The target is a bacterial YCII-related domain-containing protein, or possibly one domain of it. The binding site spans a proline-containing loop, a methionine-rich helix and neighboring strands.

Target sequence: MRIMGLLKADKHSEAGAPPSMEMMQRMGTFVEEITKAGVMLSTDGLTPTSKGKRVRLSDGKVTVTDGPFTESKELIASYALFQVKTMDEAVKWTTRFLEVLGEGECELRPLFEASDFSPEETKR

The starting design is a 66-residue minibinder: SKEYSLVAWFFIFLKVARKLRKRMIREGDPDAEKYSASDYFQMAFKIFLDNNLTFEEMVELAKKLN

This is the structural model for those sequences.
């Protein structure tokens, strides 16, 4: 099953200092292990919302709003697409990642799969 | 002052590490596939330290490695 991990943007993050050598070793070990397991299909970090735009279509009208979007509580800092057998596996990998960072919150959402659309669910 | 989060640092180092690997493979380095993901992560960190780079300079490095 494929699961999307959405790491929440954390305005309480302890920013400022680059990672220490020890932190970099822990990060590298995690990346090596998840890569060898074939679990992480895709991942990237997102830039701050100050570089973002929102595009809305409503009543046939398009509006474009520039960031930052500092009042939104659903901001995302990064994403990862997991290929796992169970949700528990994704939870375990995500827990290890958050332990390396020391803090954070990640939302895990399964992707639609062909098996989610049975003949009874898709009959017309 | 606003600083970059640990998450931002993680992803810029990951991006540089992955691009270093791709570039070394493309250039035919015989050891490129022998290095682990952790080795490439450490290479990215060494470049950062040895050149006293800023976060923005790491972003530019990632672009140049394309």
């Amino acid at each position: 099953m494929r699961i999307m991990g959405l790491l929440k943007a954390d305005k309480h993050s302890e920013a400022g200092a680059p990672p220490s050598m020890e932190m970099m070793q822990r990060m590298g070990t995690f990346v090596e292990e998840i890569t060898k397991a074939g679990v992480m299909l895709s991942t990237d970090g997102l830039t701050p919302t100050s570089k973002g735009k929102r595009v809305r279509l409503s009543d046939g009208k398009v509006t474009v709003t520039d960031g930052p979007f500092t009042e939104s509580k659903e901001l995302i800092a990064s994403y990862a697409l997991f290929q796992v057998k169970t949700m528990d596996e994704a939870v375990k990998w995500t827990t290890r990642f958050l332990e390396v960072l020391g803090e954070g919150e990640c939302e895990l959402r399964p992707l639609f799969e062909a098996s989610d659309f049975s003949p009874e669910e898709t009959k017309r | 002052s606003k600083e970059y989060s640990l998450v931002a640092w993680f992803f810029i180092f990951l991006k540089v590490a992955r691009k270093l690997r791709k570039r070394m493979i493309r250039e035919g380095d015989p050891d490129a596939e022998k290095y682990s993901a952790s080795d490439y992560f450490q290479m990215a960190f060494k470049i950062f330290l040895d050149n006293n780079l800023t976060f923005e300079e790491m972003v530019e490095l990632a672009k140049k490695l394309n």

The binder's first helix runs past the target's Pro18 and Pro19 toward the strand bearing Thr43 and Asp44, while its second lies along the target helix from Met21 to Glu32. All structures and effects on binding described here come from a prediction model, with none measured in a laboratory. Each trial alters the incumbent, the best design so far, and is compared with it.

## Trial 1: Positions 9, 11 and 37

Binder Trp9 rests on the target's Pro18 and Pro19, Phe11 on its Thr43 to Gly45 and Ser78, and Ala37 on its Val31 and Glu32. What happens with p.Trp9Ala, p.Phe11Leu and p.Ala37Ile together?

Predicted binding is far weaker, and the binder can no longer be placed with confidence. Losing two aromatic rings may remove too much packing surface, but no single substitution can be blamed.

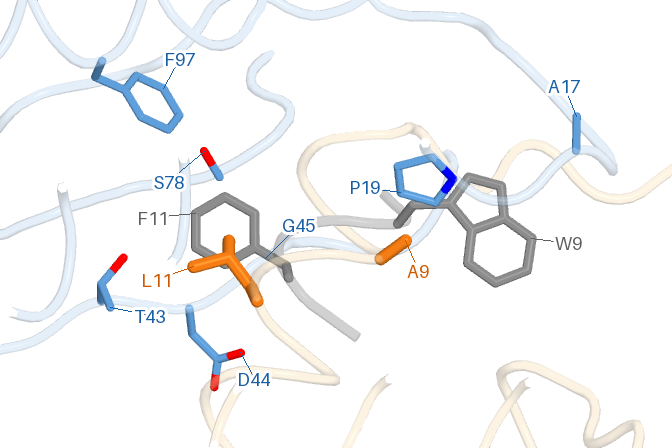
The substitutions p.Phe11Leu and p.Trp9Ala, with old side chains gray, new ones orange, and target residues including Pro19, Thr43 and Asp44 blue. Dashes in these pictures mark polar contacts in a single prediction; the text counts only contacts that most of the models share.

## Trial 2: Aspartate at 10

The binder's Phe10, on its first helix, sits among target Met27, Val31 and Phe97. How does p.Phe10Asp fare there?

It makes predicted binding weaker. Aspartate keeps only target Met27, which binder Leu6 no longer touches. A short, charged side chain probably pays to shed water here while filling little of the hydrophobic space.

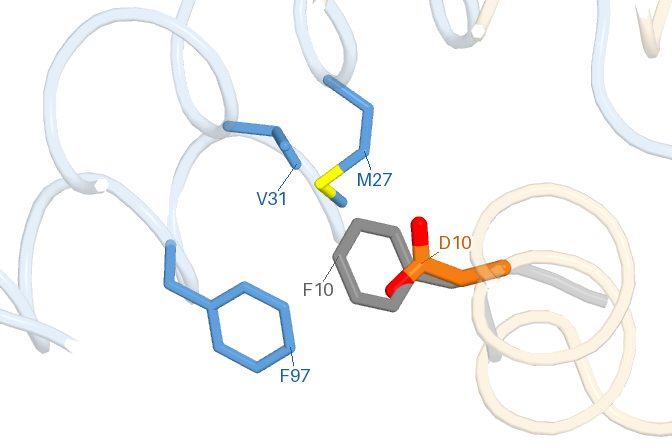
Binder p.Phe10Asp beside target Met27, Val31 and Phe97.

## Trial 3: Lysine at 14

One turn along, binder Leu14 leans on target Val31. What does p.Leu14Lys do?

Predicted binding is weaker. Lysine merely grazes target Thr43, binder Tyr4 loses its backbone hydrogen bond to target Gly16, and binder Leu6 leaves target Met27 and Leu101. A charge beside the nonpolar patch may shift the whole helix.

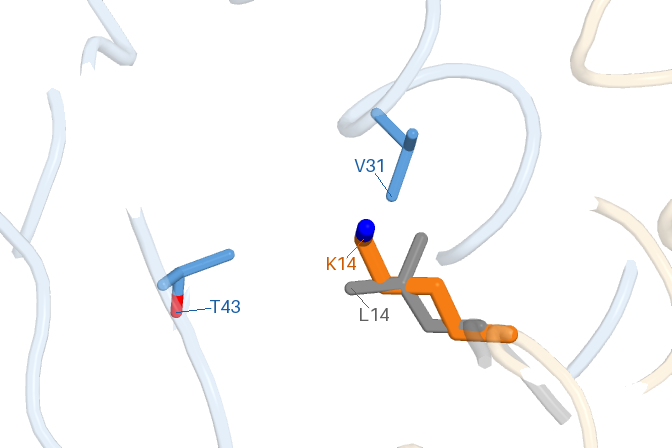
Binder p.Leu14Lys with target Val31 and Thr43.

## Trial 4: Positions 5, 6 and 18

Binder Leu6 nestles against the target's Pro19, Met23, Met27 and Leu101, whereas Ser5 only brushes its Ser13 and Ala15, and Arg18 its Met40 and Thr43. What should we expect from p.Ser5Asn, p.Leu6Tyr and p.Arg18Met?

The combination gives weaker predicted binding. Asparagine hydrogen-bonds to the backbone of target Ser13, but tyrosine retains only target Met23, and the new methionine finds no lasting partner. Lost leucine packing may outweigh the added bond, though the effects are not separated.

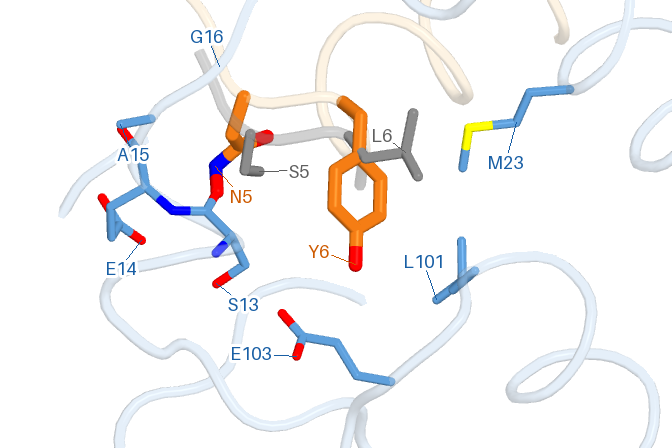
Binder p.Leu6Tyr and p.Ser5Asn near target Ser13, Ala15, Met23 and Leu101.

## Trial 5: Positions 7, 10 and 41

Binder Val7 touches target Leu7, Phe10 occupies the hydrophobic patch, and Phe41 covers target Met24, Met27 and Gly28. Where do p.Val7Phe, p.Phe10Val and p.Phe41Tyr leave us?

We get weaker predicted binding. Binder Phe7 adds target Ser78, Phe97 and Leu101, Val10 meets target Pro19 and Met27, and Tyr41 trades target Met24 for Val31. Meanwhile, binder Phe11 loses target Thr43 and Ser78. Bulk added at 7 may be a poor replacement for bulk removed at 10, but any of the three could contribute.

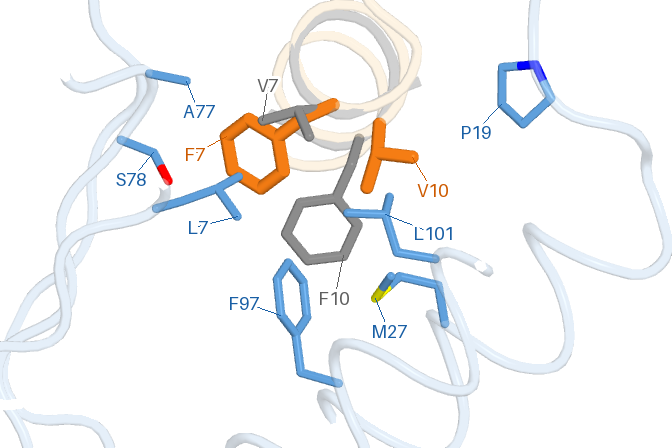
Binder p.Val7Phe and p.Phe10Val among target Leu7, Met27, Phe97 and Leu101.

## Trial 6: Arginine at 37

Ala37 begins the binder's second helix, against target Val31 and Glu32. How does the site respond to p.Ala37Arg?

Predicted binding is about the same, so the incumbent stays. Arginine lies against target Thr35 instead, with no salt bridge to Glu32, apparently exchanging one modest contact surface for another.

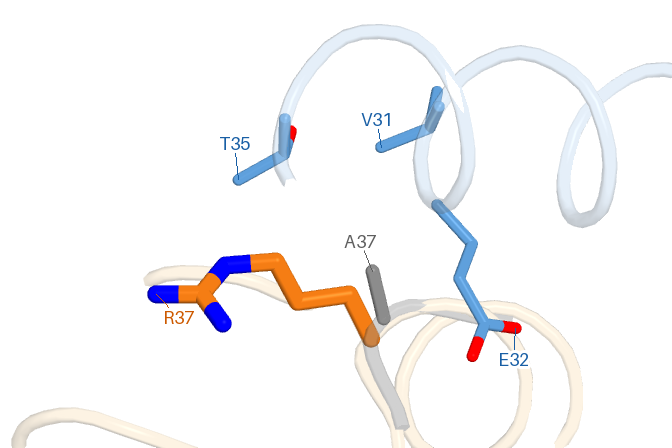
Binder p.Ala37Arg alongside target Val31, Glu32 and Thr35.

## Trial 7: Alanine at 9

Return to binder Trp9, lying over target Pro18 and Pro19. What does p.Trp9Ala do alone?

By itself, it leaves predicted binding weaker. Alanine reaches only target Pro19, and binder Phe13 loses contact with that proline. Aromatic faces stack well on proline rings, and a methyl group likely covers too little of them.

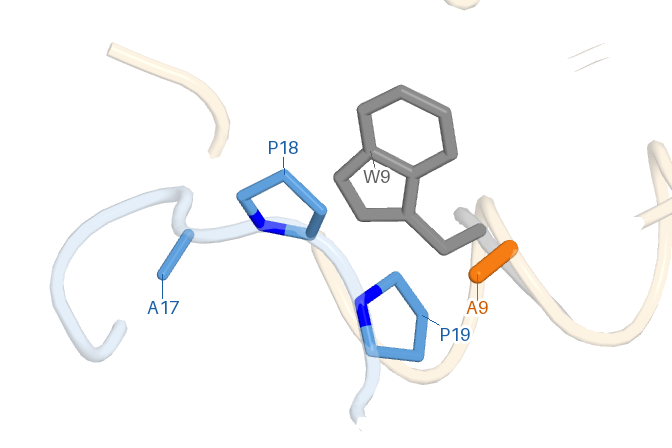
Binder p.Trp9Ala at target Ala17, Pro18 and Pro19.

## Trial 8: Tyrosine at 9

And if the same tryptophan, on the same prolines, undergoes p.Trp9Tyr?

Predicted binding hardly changes, and Trp9 is kept. Tyrosine touches both target prolines, although binder Leu6 loses target Met27. Taken with the alanine result, this suggests that the loop needs an aromatic face and that either ring will serve.

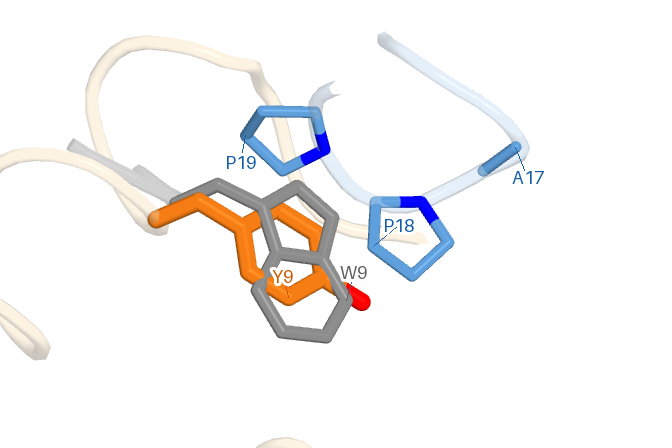
Binder p.Trp9Tyr at target Ala17, Pro18 and Pro19.

## Trial 9: Lysine at 10

Binder Phe10 still contacts target Met27, Val31 and Phe97. What follows from p.Phe10Lys, which brings a long chain and a positive charge?

Predicted binding becomes far weaker, with no reliable arrangement of the complex. There are no new contacts to interpret, but burying a charge among nonpolar residues is a plausible cost, as with aspartate.

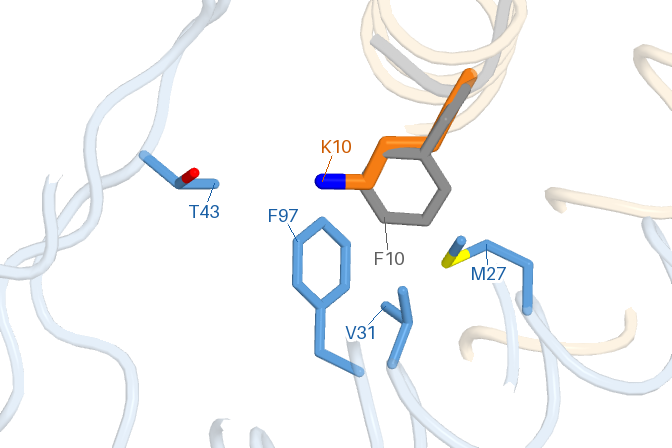
Binder p.Phe10Lys with target Met27, Val31, Thr43 and Phe97.

## Trial 10: Lysine at 38

On the second helix, binder Ser38 sits against target Gly28 and Glu32. What does p.Ser38Lys bring?

Predicted binding is far stronger, and this design becomes the incumbent. Lysine keeps both contacts, lies along target Thr29, and hydrogen-bonds to target Gln25 and Thr29. Its length seems to reach polar partners that serine cannot, and the target's acidic Glu32 may favor a positive charge nearby.

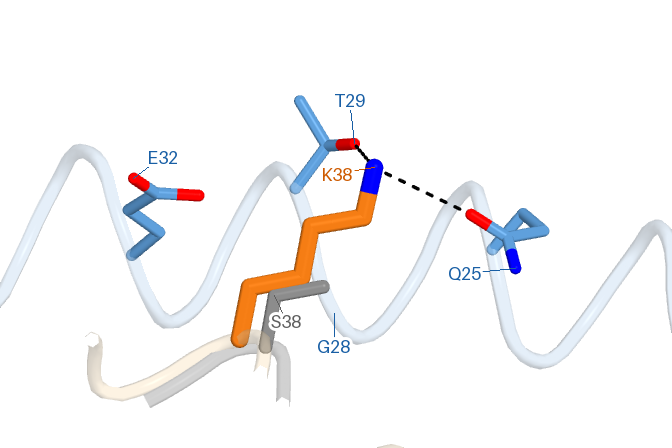
Binder p.Ser38Lys beside target Gln25, Gly28, Thr29 and Glu32.

## Trial 11: Methionine at 42

A turn further on, binder Gln42 hydrogen-bonds to the backbone of target Met24. How does p.Gln42Met compare?

It yields stronger predicted binding and is carried forward with Lys38. Methionine gives up the bond and settles against target Met24 and Gln25. Flexible nonpolar packing is probably worth more here than a hydrogen bond that competes with water.

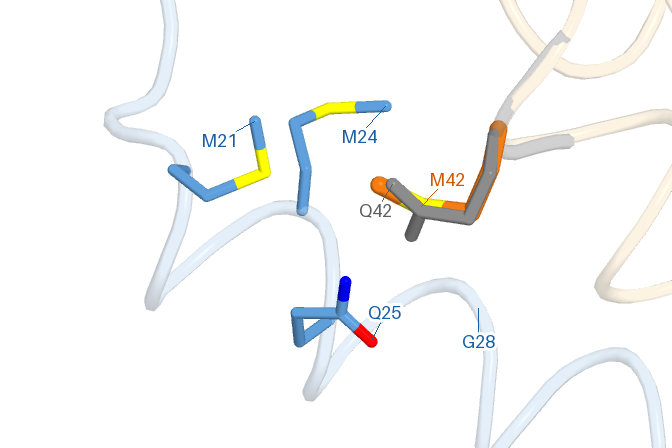
Binder p.Gln42Met near target Met21, Met24, Gln25 and Gly28.

## Trial 12: Positions 10, 11 and 45

Consider three binder phenylalanines: Phe10 in the hydrophobic patch, Phe11 on the target's strands, and Phe45 on its Met21 and Met24. What comes of p.Phe10Tyr, p.Phe11Gln and p.Phe45Tyr?

Predicted binding is stronger, and all three join the incumbent. Binder Tyr10 contacts target Pro19, Met24, Met27 and Leu101. Binder Gln11 stays on the strands and hydrogen-bonds to target Thr43, while Tyr45 bonds to the backbone of target Pro19 and Met21. Binder Leu14 and Phe41 lose target Val31. Adding hydrogen bonds while retaining rings at 10 and 45 may explain the gain, but the credit belongs to the set.

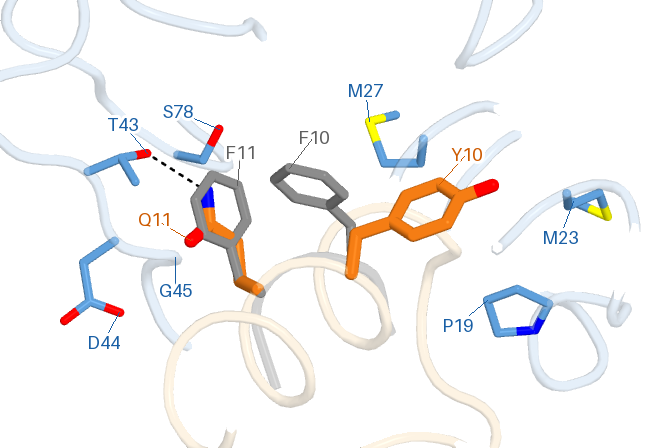
Binder p.Phe11Gln and p.Phe10Tyr among target Pro19, Met27, Thr43 and Ser78.

## Trial 13: Arginine at 10

With binder Tyr10 now against target Pro19, Met24, Met27 and Leu101, what is the effect of p.Tyr10Arg?

The result is far weaker predicted binding. Arginine touches target Met27 and Phe97, while binder Leu6 loses target Met23 and binder Tyr45 loses packing against target Pro19 and Ser20. Every charged residue tried here has fared poorly, suggesting that the patch prefers an uncharged ring.

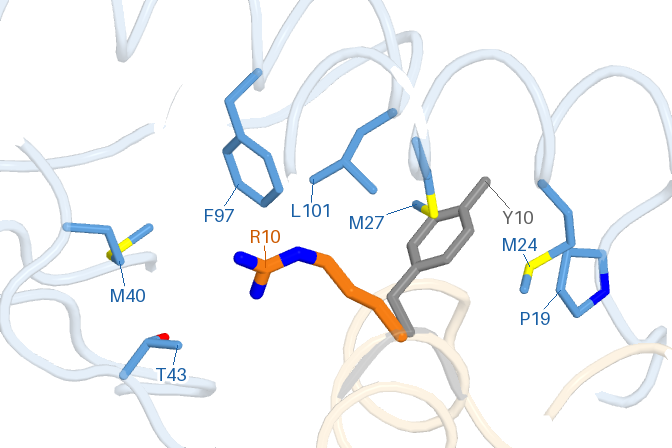
Binder p.Tyr10Arg with target Pro19, Met24, Met27, Phe97 and Leu101.

## Trial 14: Leucine at 41

Binder Phe41 lies across target Met24, Met27 and Gly28. Where does p.Phe41Leu land?

Predicted binding stays roughly level, and Phe41 remains. Leucine holds both target methionines but not Gly28, and binder Leu14 regains target Val31. Hydrophobic bulk appears sufficient here, even without a ring.

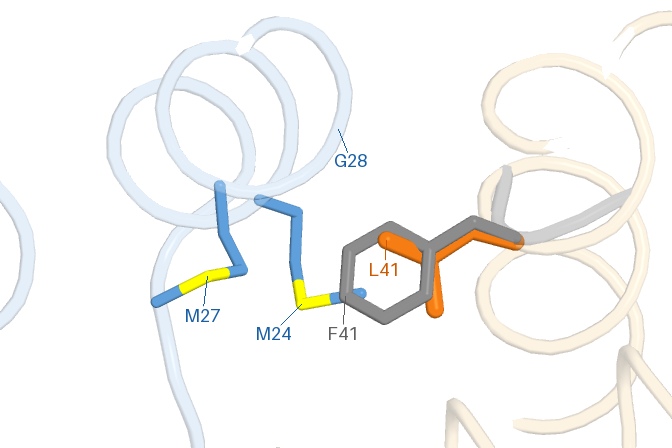
Binder p.Phe41Leu beside target Met24, Met27 and Gly28.

## Trial 15: Leucine at 18

In the incumbent, binder Arg18 hydrogen-bonds to the backbone of target Thr43. What happens with p.Arg18Leu?

Predicted binding is essentially unchanged, and the incumbent stands. Leucine makes no persistent target contact, so the arginine's bond probably contributes little at this edge of the interface.

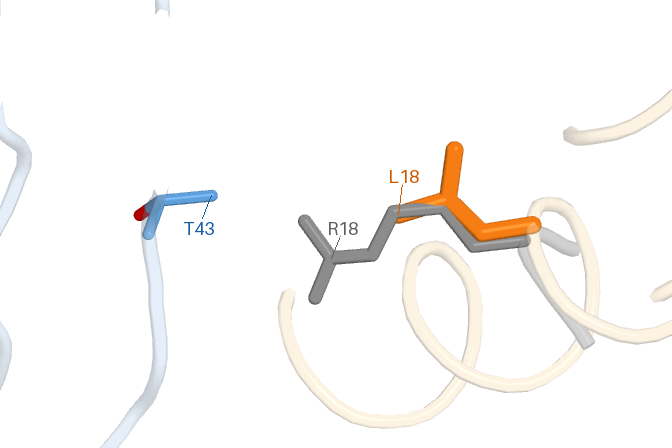
Binder p.Arg18Leu and target Thr43.

## Trial 16: Positions 3, 42 and 48

Binder Glu3 touches the target's Ala15, Met42 its Met24 and Gln25, and Phe48 its Pro18. How do p.Glu3Leu, p.Met42Ile and p.Phe48Gln add up?

Together they make predicted binding far weaker. Binder Leu3 has no stable partner and Ile42 only skims target Met21, although Gln48 retains target Pro18 and Trp9 gains target Ala17. Lost packing at 42 is one possible cause, which this trial cannot isolate.

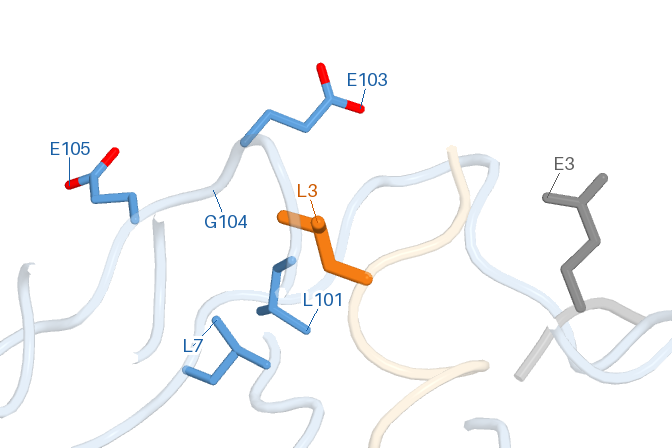
Binder p.Glu3Leu, with the old binder overlaid on the new pose, near target Leu7, Leu101, Glu103 and Glu105.

## Trial 17: Threonine at 42

Binder Met42 rests on target Met24 and Gln25. What does p.Met42Thr do on its own?

Predicted binding is far weaker. Threonine makes no sustained target contact, and binder Tyr10 exchanges target Pro19, Met24 and Leu101 for Val31. Threonine and isoleucine both branch near the backbone and likely lack the reach that glutamine and methionine share.

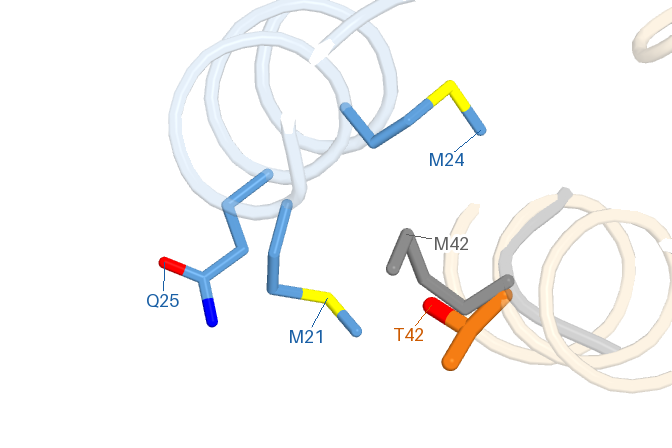
Binder p.Met42Thr near target Met21, Met24 and Gln25.

## What this target wants

The best design comes from trial 12 and carries p.Phe10Tyr, p.Phe11Gln, p.Ser38Lys, p.Gln42Met and p.Phe45Tyr. Its predicted binding is far stronger than that of the start, and its interface is modelled with confidence.

Final sequence: SKEYSLVAWYQIFLKVARKLRKRMIREGDPDAEKYSAKDYFMMAYKIFLDNNLTFEEMVELAKKLN

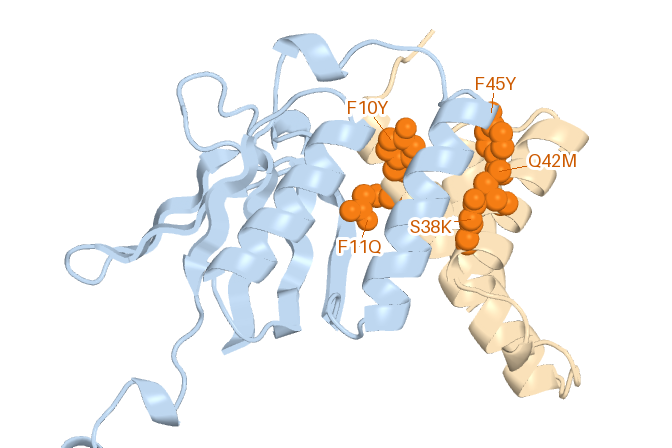
The whole final complex, with the target pale blue, the binder pale orange, and side chains that differ from the start as orange spheres.

On the binder's first helix, the predictions favor an aromatic residue at 9 over the target's prolines, an uncharged ring at 10 against target Met27, and leucine rather than lysine at 14. Leucine at 6 also looks worth keeping, though it is changed only in combination.

On the second helix, they favor lysine at 38, reaching target Gln25 and Thr29, and a long, unbranched nonpolar side chain at 42. Either phenylalanine or leucine serves at 41. Tyrosine at 45 and glutamine at 11 supply hydrogen bonds and are supported as a group with tyrosine at 10. Positions 18 and 37 tolerate the single substitutions tried.

The predictions argue against charge at binder position 10, a tiny side chain at 9, and short, branched residues at 42. They favor keeping the target's methionines and prolines covered, with polar groups placed where a partner is within reach.